The target is an acyl carrier protein from Rhizobium.

Target sequence: MSDVAERVKKTIAGYLDIPTDDVSDRASFSDDLGLDSLAMMELVIAFEEEFSVEFDDRSVEATKTVADAIAAVSALCSPPE

Starting antibody Fv, with heavy (HC) and light (LC) chains each numbered sequentially: VH: QVQLVQSGAEVKKPGSSVKVSCKASGGSISYSTVSWVRQAPGQGLEWMGWILPKFDATNYAQKFQGRVIITADESSNTAYMELNSLKSEDTAVYYCAKDRRPGPGPGGPGLGFALDIWGQGTMVTVSS VL: DIVLTQTPLSLPVSLGDQASISCRSSQSLLRYGLHNYLHWYLQKPGQSPKLLIYKASNRASGVPDRFSGSGSGTDFTLKISRVEAEDLGVYFCSQSFSSEPLTFGAGTKLELK

Computed backbone of the complex, before any changes:
Amino acid sequence: MSDVAERVKKTIAGYLDIPTDDVSDRASFSDDLGLDSLAMMELVIAFEEEFSVEFDDRSVEATKTVADAIAAVSALCSPPE
Amino acid sequence: QVQLVQSGAEVKKPGSSVKVSCKASGGSISYSTVSWVRQAPGQGLEWMGWILPKFDATNYAQKFQGRVIITADESSNTAYMELNSLKSEDTAVYYCAKDRRPGPGPGGPGLGFALDIWGQGTMVTVSS
Amino acid sequence: DIVLTQTPLSLPVSLGDQASISCRSSQSLLRYGLHNYLHWYLQKPGQSPKLLIYKASNRASGVPDRFSGSGSGTDFTLKISRVEAEDLGVYFCSQSFSSEPLTFGAGTKLELK
Repeated sequence: MSDVAERVKKTIAGYLDIPTDDVSDRASFSDDLGLDSLAMMELVIAFEEEFSVEFDDRSVEATKTVADAIAAVSALCSPPE
Repeated sequence: QVQLVQSGAEVKKPGSSVKVSCKASGGSISYSTVSWVRQAPGQGLEWMGWILPKFDATNYAQKFQGRVIITADESSNTAYMELNSLKSEDTAVYYCAKDRRPGPGPGGPGLGFALDIWGQGTMVTVSS
Repeated sequence: DIVLTQTPLSLPVSLGDQASISCRSSQSLLRYGLHNYLHWYLQKPGQSPKLLIYKASNRASGVPDRFSGSGSGTDFTLKISRVEAEDLGVYFCSQSFSSEPLTFGAGTKLELK
């Protein structure tokens, strides 16, 4: 598991107050983790704080699973070459 | 610690509108919800809606849909609740309240949207 | 909407008594097999509500350990081991399992006999 992937899962687990091992890459935020739109927005704020990045509105809307979040954060943390 | 200070009491006539302010100090309102809760005299608590100012996102209880407008001004660190078409049954104390901002450690997302910080309340009396 | 039913609505006590207040939810408030999104507030006369217990059993900062919360799923209890004068007022349960809407119980007035 990459450093970004582990830190994303830890951030999710911290937000939900559950063990990190209970956060599956394939989990849907809405269907599996029970997040509504408010909870998702709050989680995005937690990601921005942890990684010092900014999500735009499209990225928030496109982030449906834990894997989506890992990919989105990874892209934002990788400077263009 | 964040503190919430609300505007003063108001007396209104039926059919008019009221706008209550809620100014925060000791922390930003931008990154967590501000909820509005009212309490009619001698009655229980009734949630009206919330705003998450960073995203200008709102949600209103179905009972108040079409009559309530919740806004925030991040530059003045102030939230507002406007209630239109007032009726005598809208006579109540109106509170703003916040959950603490999510984050790692004690007091973060582990509160589960519990309202930890409350304004002092604003009495709105609707009478003819 | 999730309905919270508090019992009793009025609880007369003497100082030093143990007090127990029930909150029953119309649906389970448990998520992740771990967290119950049920909270308790105290509103003293003339004051704003104050958070006492969050997520069923966690005391908020500065809340004395004579307050305890328990329960899971649909049935929740707030207990005060020895009632003090500063504990008098109205107790509300609230749920945040759904943020659309948040709901409150009708309240339980803790008052002297």

All structures and binding effects described here are computed, not measured.

The first design combines HC F55→V in CDR-H2 with HC R101→Y in CDR-H3. The phenylalanine lies against target M41 and I45, and the arginine forms a salt bridge with target E49. Predicted affinity falls. Valine only grazes that nonpolar patch, tyrosine finds no steady partner, and HC K54 loses its bridge to target E48. Lost packing and lost charge pairing may both contribute.

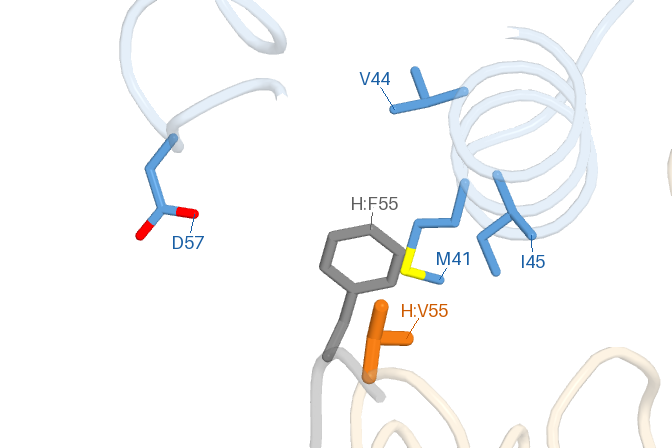
HC F55→V beside target M41, V44 and I45, with the old side chain gray, the new one orange and target residues blue. Here and below, any dashes link polar atoms that lie close in one sampled model; the discussion ignores those that don't recur across predictions.

Returning to the start, the next design makes HC Y31→R in CDR-H1, where tyrosine rests on target I45, and HC G110→N in CDR-H3, where glycine brushes target Y15. The modelled interface improves. Arginine keeps the I45 contact, hydrogen-bonds to its backbone and pairs with target E49, while asparagine makes only glancing contacts. Positive charge probably suits this acidic helix. Both substitutions are carried forward.

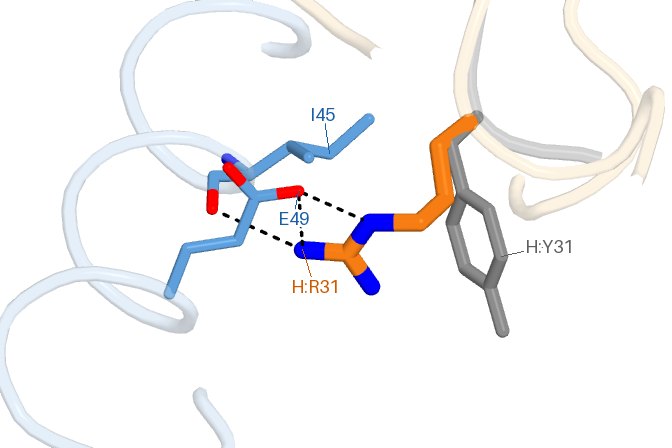
HC Y31→R with target I45 and E49.

HC K54→R in CDR-H2 replaces a lysine touching target I45 and bridging to E48, while HC D99→Y in CDR-H3 replaces an aspartate with no steady contact. The calculation favors the pair, and both are kept. Arginine retains the lysine's contacts and adds a hydrogen bond to the backbone of target F55. Tyrosine meets and hydrogen-bonds to target E42, which an aspartate would tend to repel. The pose also shifts, bringing HC F55 onto target V44 and V60, so the gain may have several sources.

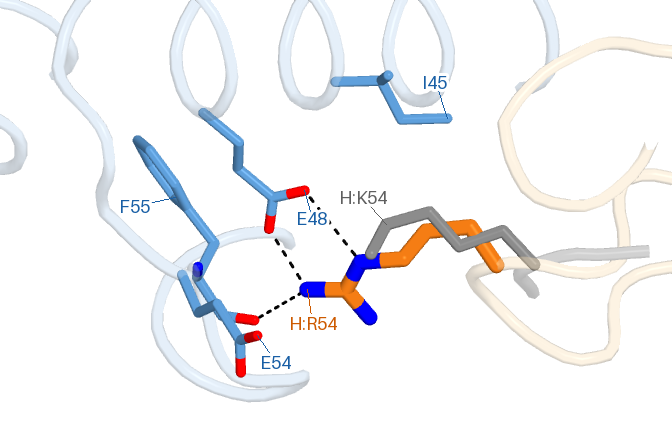
HC K54→R with target I45, E48 and F55.

Next come HC F55→L and, in CDR-H3, HC P102→R. The phenylalanine now covers target M41, V44, I45 and V60, and the proline sits against target Y15. Predicted affinity falls sharply. Leucine reaches only M41 and I45, and arginine leaves Y15, scarcely reaching target E49. Besides reducing packing, the pair may loosen a loop that proline stiffened.

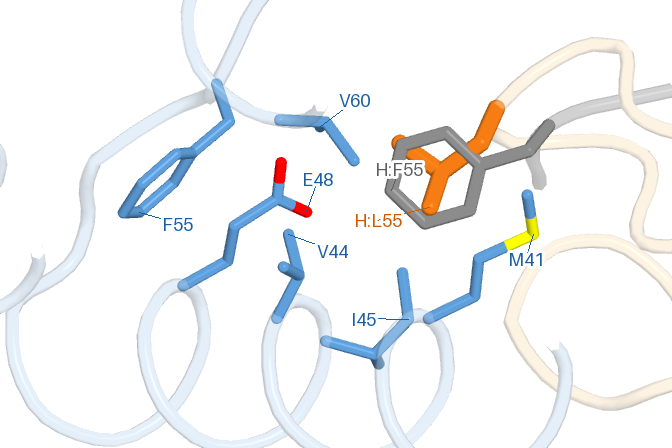
HC F55→L with target M41, V44, I45 and V60.

HC T33→V in CDR-H1 alters a threonine that contacts target L38 and hydrogen-bonds to E42. It comes with HC P104→I in CDR-H3, where proline touches target G14. Predicted affinity rises, making this the best design so far. Valine gives up the hydrogen bond but fits against both L38 and E42, and isoleucine extends to target K10 as well as G14. Added nonpolar contact is a plausible reason.

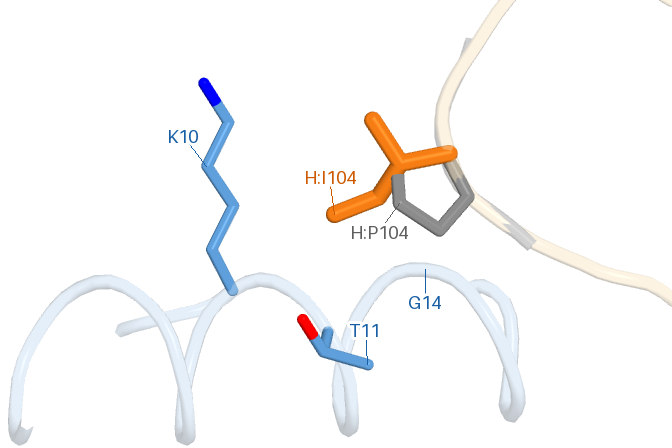
HC P104→I with target K10, T11 and G14.

The following design pairs HC A57→L in CDR-H2, where alanine touches target M41, with HC R101→K. This arginine lies along target Y15, E42 and I45 and bridges to E49. The combination is disfavored by the calculation. Leucine finds no additional partner, and lysine keeps only the salt bridge. Arginine's broad, flat end seems to supply packing that charge alone cannot replace.

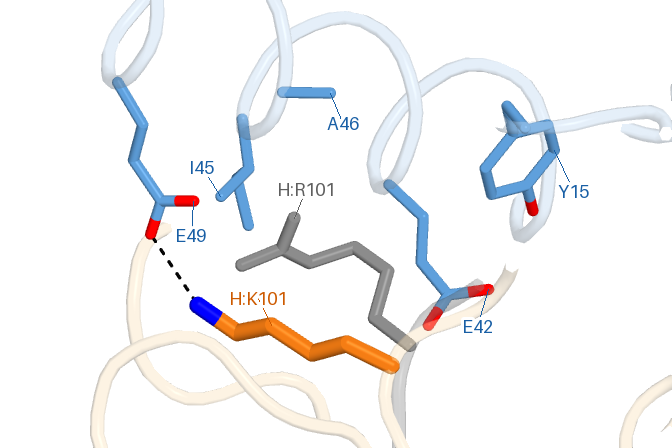
HC R101→K with target Y15, E42, I45 and E49.

HC F55→L is tried again at the patch of target M41, V44, I45 and V60, now with HC N110→H, whose asparagine rests on target D17. The modelled interface deteriorates. Histidine keeps D17 and hydrogen-bonds to the backbone of target Y15, but leucine again misses V44 and V60, probably the greater effect.

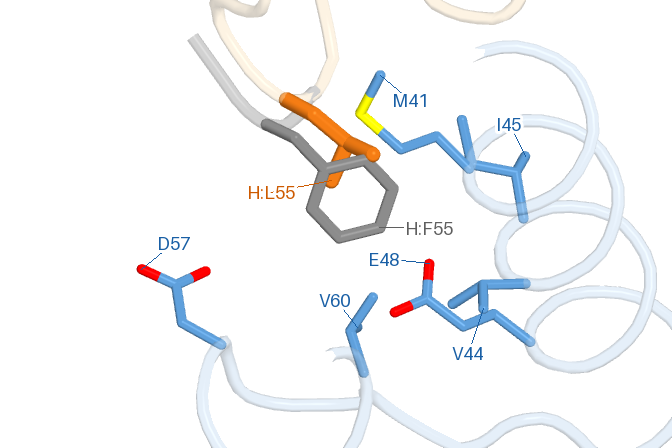
HC F55→L with target M41, V44, I45 and V60.

HC F55→M changes the ring on that same patch, while HC R31→L removes an arginine that touches target I45 and now bridges to both E48 and E49. Compared with the best design so far, predicted affinity falls. Methionine holds only M41 and I45, and leucine makes little contact and cannot pair with glutamate. Either loss could account for the result.

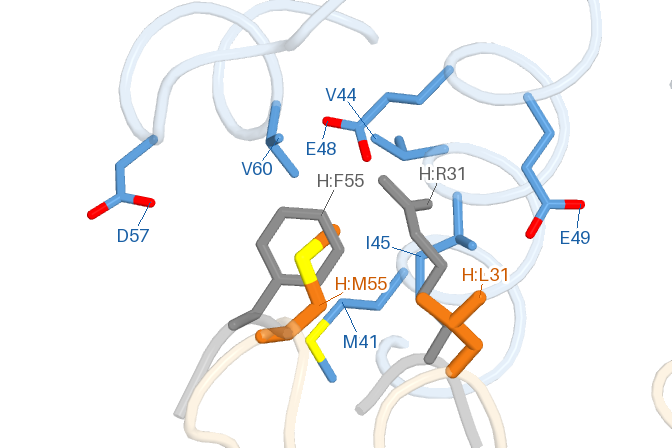
HC F55→M and HC R31→L with target M41, I45, E48, E49 and V60.

Within CDR-H3, HC P102→L and HC N110→Y replace residues lying against target Y15 and D17, respectively. The calculation disfavors this design. Leucine has no steady contact, and although tyrosine settles on Y15, HC R101 and HC F113 both lose it. Rearranging the loop around this target ring appears costly.

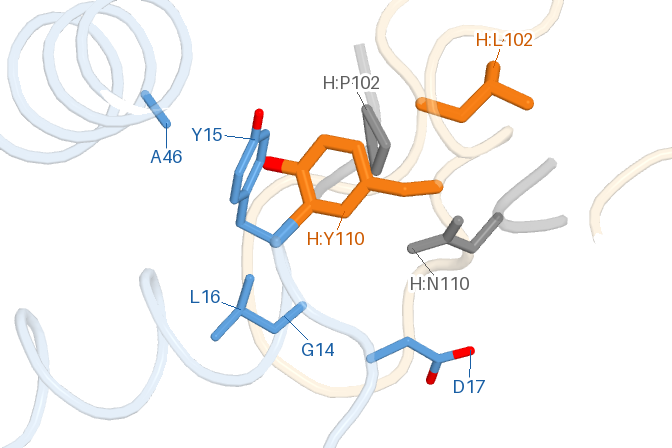
HC N110→Y and HC P102→L with target G14, Y15 and D17.

HC F55→H puts a different ring at the patch around target M41 and V60, alongside HC F113→L in CDR-H3, where phenylalanine contacts target Y15. The modelled interface deteriorates markedly. Histidine touches target M41 and F55 and hydrogen-bonds to E48, but abandons V44, I45 and V60. Leucine trades Y15 for target L38, and HC R31 loses its bridge to target E49. A small polar ring seems ill-suited to the nonpolar patch.

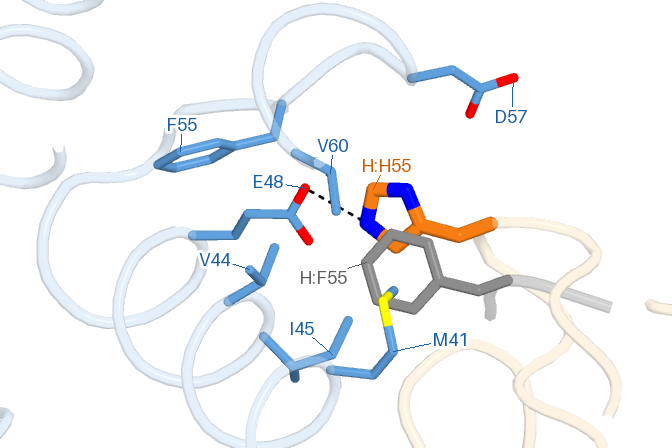
HC F55→H with target M41, V44, I45, E48 and V60.

HC V33→T restores threonine where valine meets target L38 and E42. Its companion, LC Y32→P in CDR-L1, removes a tyrosine nestled among target L16, I18 and L33 and hydrogen-bonded to the L33 backbone. Predicted affinity falls. Threonine keeps only L38, proline merely skims I18, and LC L34 also loses target I18. The light chain's hold on this nonpolar cluster is probably missed.

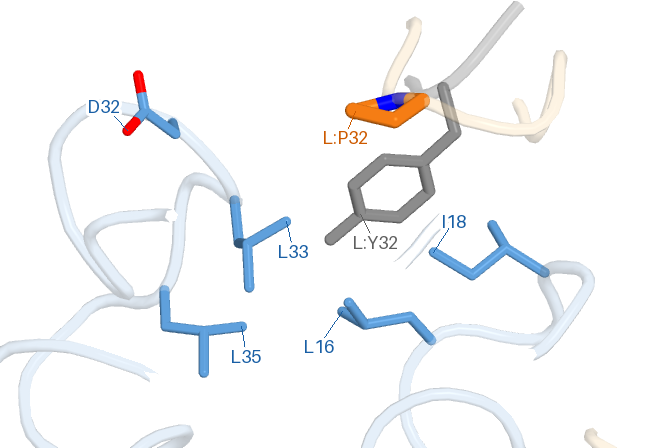
LC Y32→P with target L16, I18 and L33.

LC Y32→I tests the same cluster, together with HC R54→M, whose arginine contacts target I45, E48 and the F55 backbone. This pair is disfavored by the calculation. Isoleucine reaches only target I18, and methionine only target I45. Both retain some packing, but neither can make the polar bonds of the residue it replaces, which likely matters.

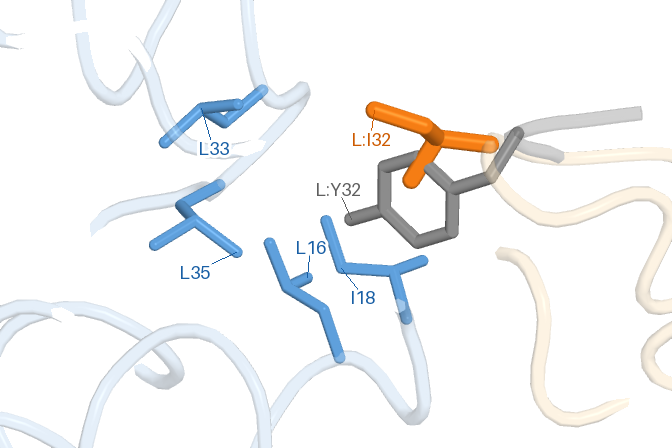
LC Y32→I with target L16, I18 and L33.

HC R31→L, at the arginine spanning target I45, E48 and E49, is now combined with HC Y99→I, at the tyrosine bonded to target E42. A large fall in predicted affinity follows. Leucine keeps I45 without the salt bridges, isoleucine hardly reaches E42, and HC R101 loses target Y15 and E42. Nonpolar side chains apparently leave these glutamates poorly matched.

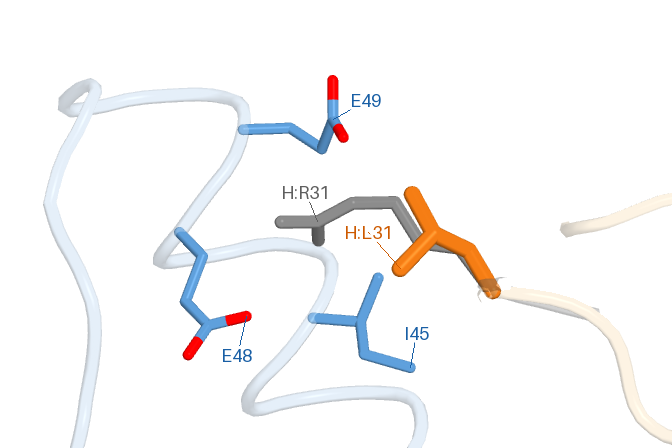
HC R31→L with target I45, E48 and E49.

Another design again removes those bridges through HC R31→L, while HC F55→R replaces the ring covering target M41, V44, I45 and V60. The modelled interface deteriorates. Leucine touches only I45. The new arginine keeps M41 and I45, pairs with target E48 and D57, and bonds to the target F55 backbone, a bond HC R54 loses. These gains seem not to repay the loss of V44, V60 and the original bridges.

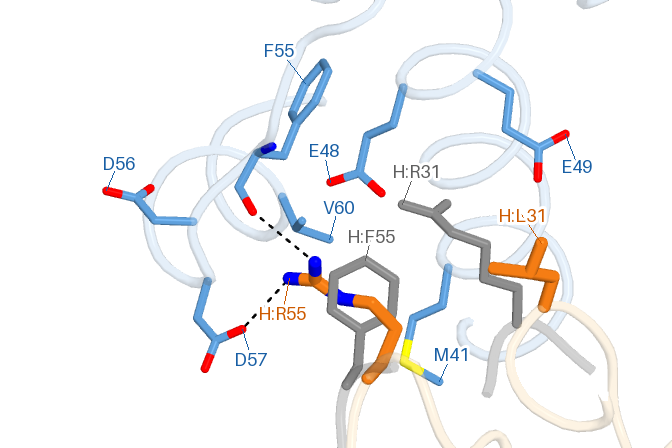
HC F55→R and HC R31→L with target M41, E48, E49, D57 and V60.

HC W50→G in CDR-H2 removes a tryptophan lying on target L38 and M41, and HC F113→L removes the ring against target Y15. The calculation disfavors the result. Both new residues make only faint contacts. HC N59 picks up target L38, but probably cannot fill the space left by so large a side chain.

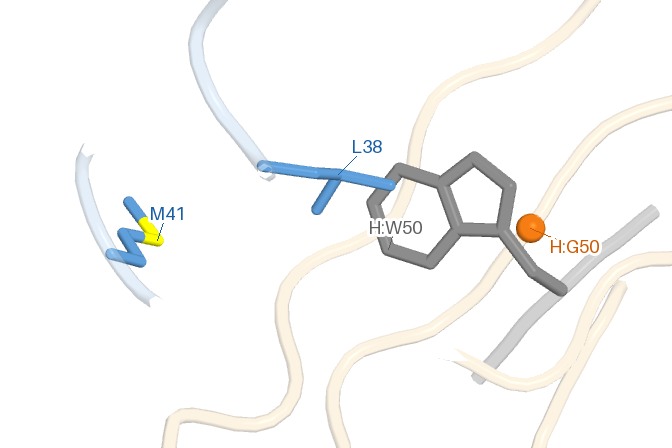
HC W50→G with target L38 and M41.

HC V33→I enlarges the residue against target L38 and E42, and LC L34→R in CDR-L1 replaces a leucine on target I18. Predicted affinity falls steeply. Isoleucine keeps the same partners, arginine contacts target P19 instead of I18, and HC L52 loses target L38. Crowding or lost nonpolar packing may contribute, but the contacts do not explain so large a drop.

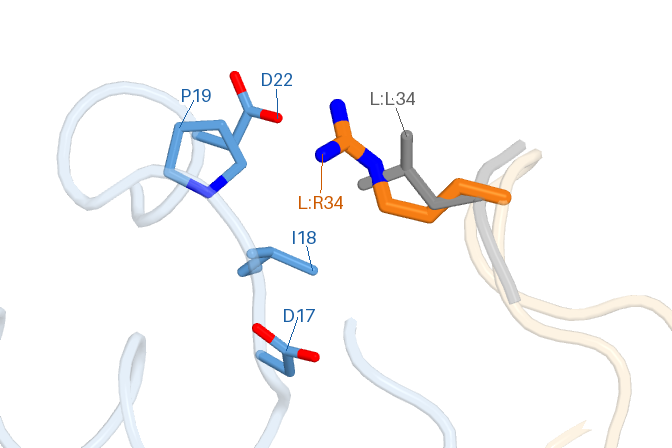
LC L34→R with target D17, I18 and P19.

HC F113→N, at the ring on target Y15, is paired with LC S99→Y in CDR-L3, where serine hydrogen-bonds to target D36. Predicted affinity is essentially unchanged, and neither substitution is kept. Asparagine hydrogen-bonds to target E42, and tyrosine lies against target L38. Each chain swaps one kind of contact for another, so gains and losses may cancel.

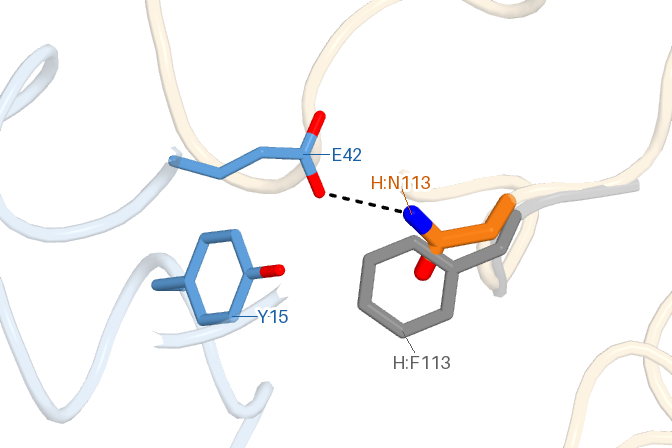
HC F113→N with target Y15 and E42.

The best design overall carries HC Y31→R, T33→V, K54→R, D99→Y, P104→I and G110→N, with LC unchanged. The calculation strongly favors it over the start and predicts its interface with confidence.

Final sequence: VH: QVQLVQSGAEVKKPGSSVKVSCKASGGSISRSVVSWVRQAPGQGLEWMGWILPRFDATNYAQKFQGRVIITADESSNTAYMELNSLKSEDTAVYYCAKYRRPGIGPGGPNLGFALDIWGQGTMVTVSS VL: DIVLTQTPLSLPVSLGDQASISCRSSQSLLRYGLHNYLHWYLQKPGQSPKLLIYKASNRASGVPDRFSGSGSGTDFTLKISRVEAEDLGVYFCSQSFSSEPLTFGAGTKLELK

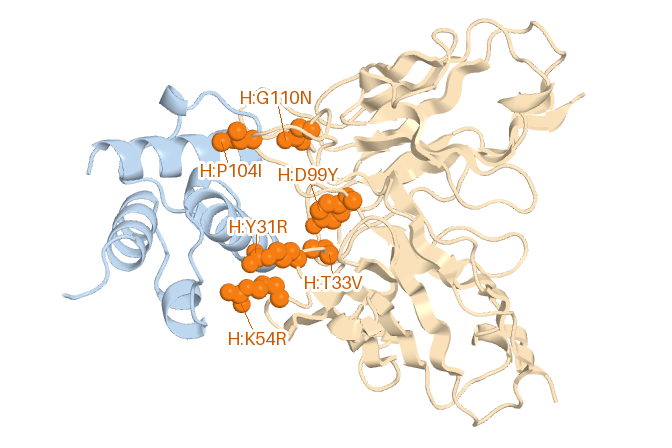
The whole final complex, with the target pale blue, the binder pale orange and side chains that differ from the start as orange spheres.

For this target, the predictions favor covering the nonpolar face of L38, M41, V44, I45 and V60 while pairing the glutamates beside it. That means large nonpolar rings at HC W50 and HC F55, supported by HC L52 and a compact HC V33. Arginines at HC 31, 54 and 101 combine packing with salt bridges to target E48 and E49, and HC Y99 offers a hydrogen bond to target E42. Nearby, HC P102 rests on target Y15 and HC I104 reaches target K10, while LC Y32 and LC L34 supply an aromatic and an aliphatic side chain to the cluster around target I18.

Substitutions always come in pairs here, so individual effects remain inferences. Even so, the predictions argue against trading the interface arginines for nonpolar residues, replacing HC F55, HC P102 or LC Y32, and adding charge at the expense of nonpolar packing.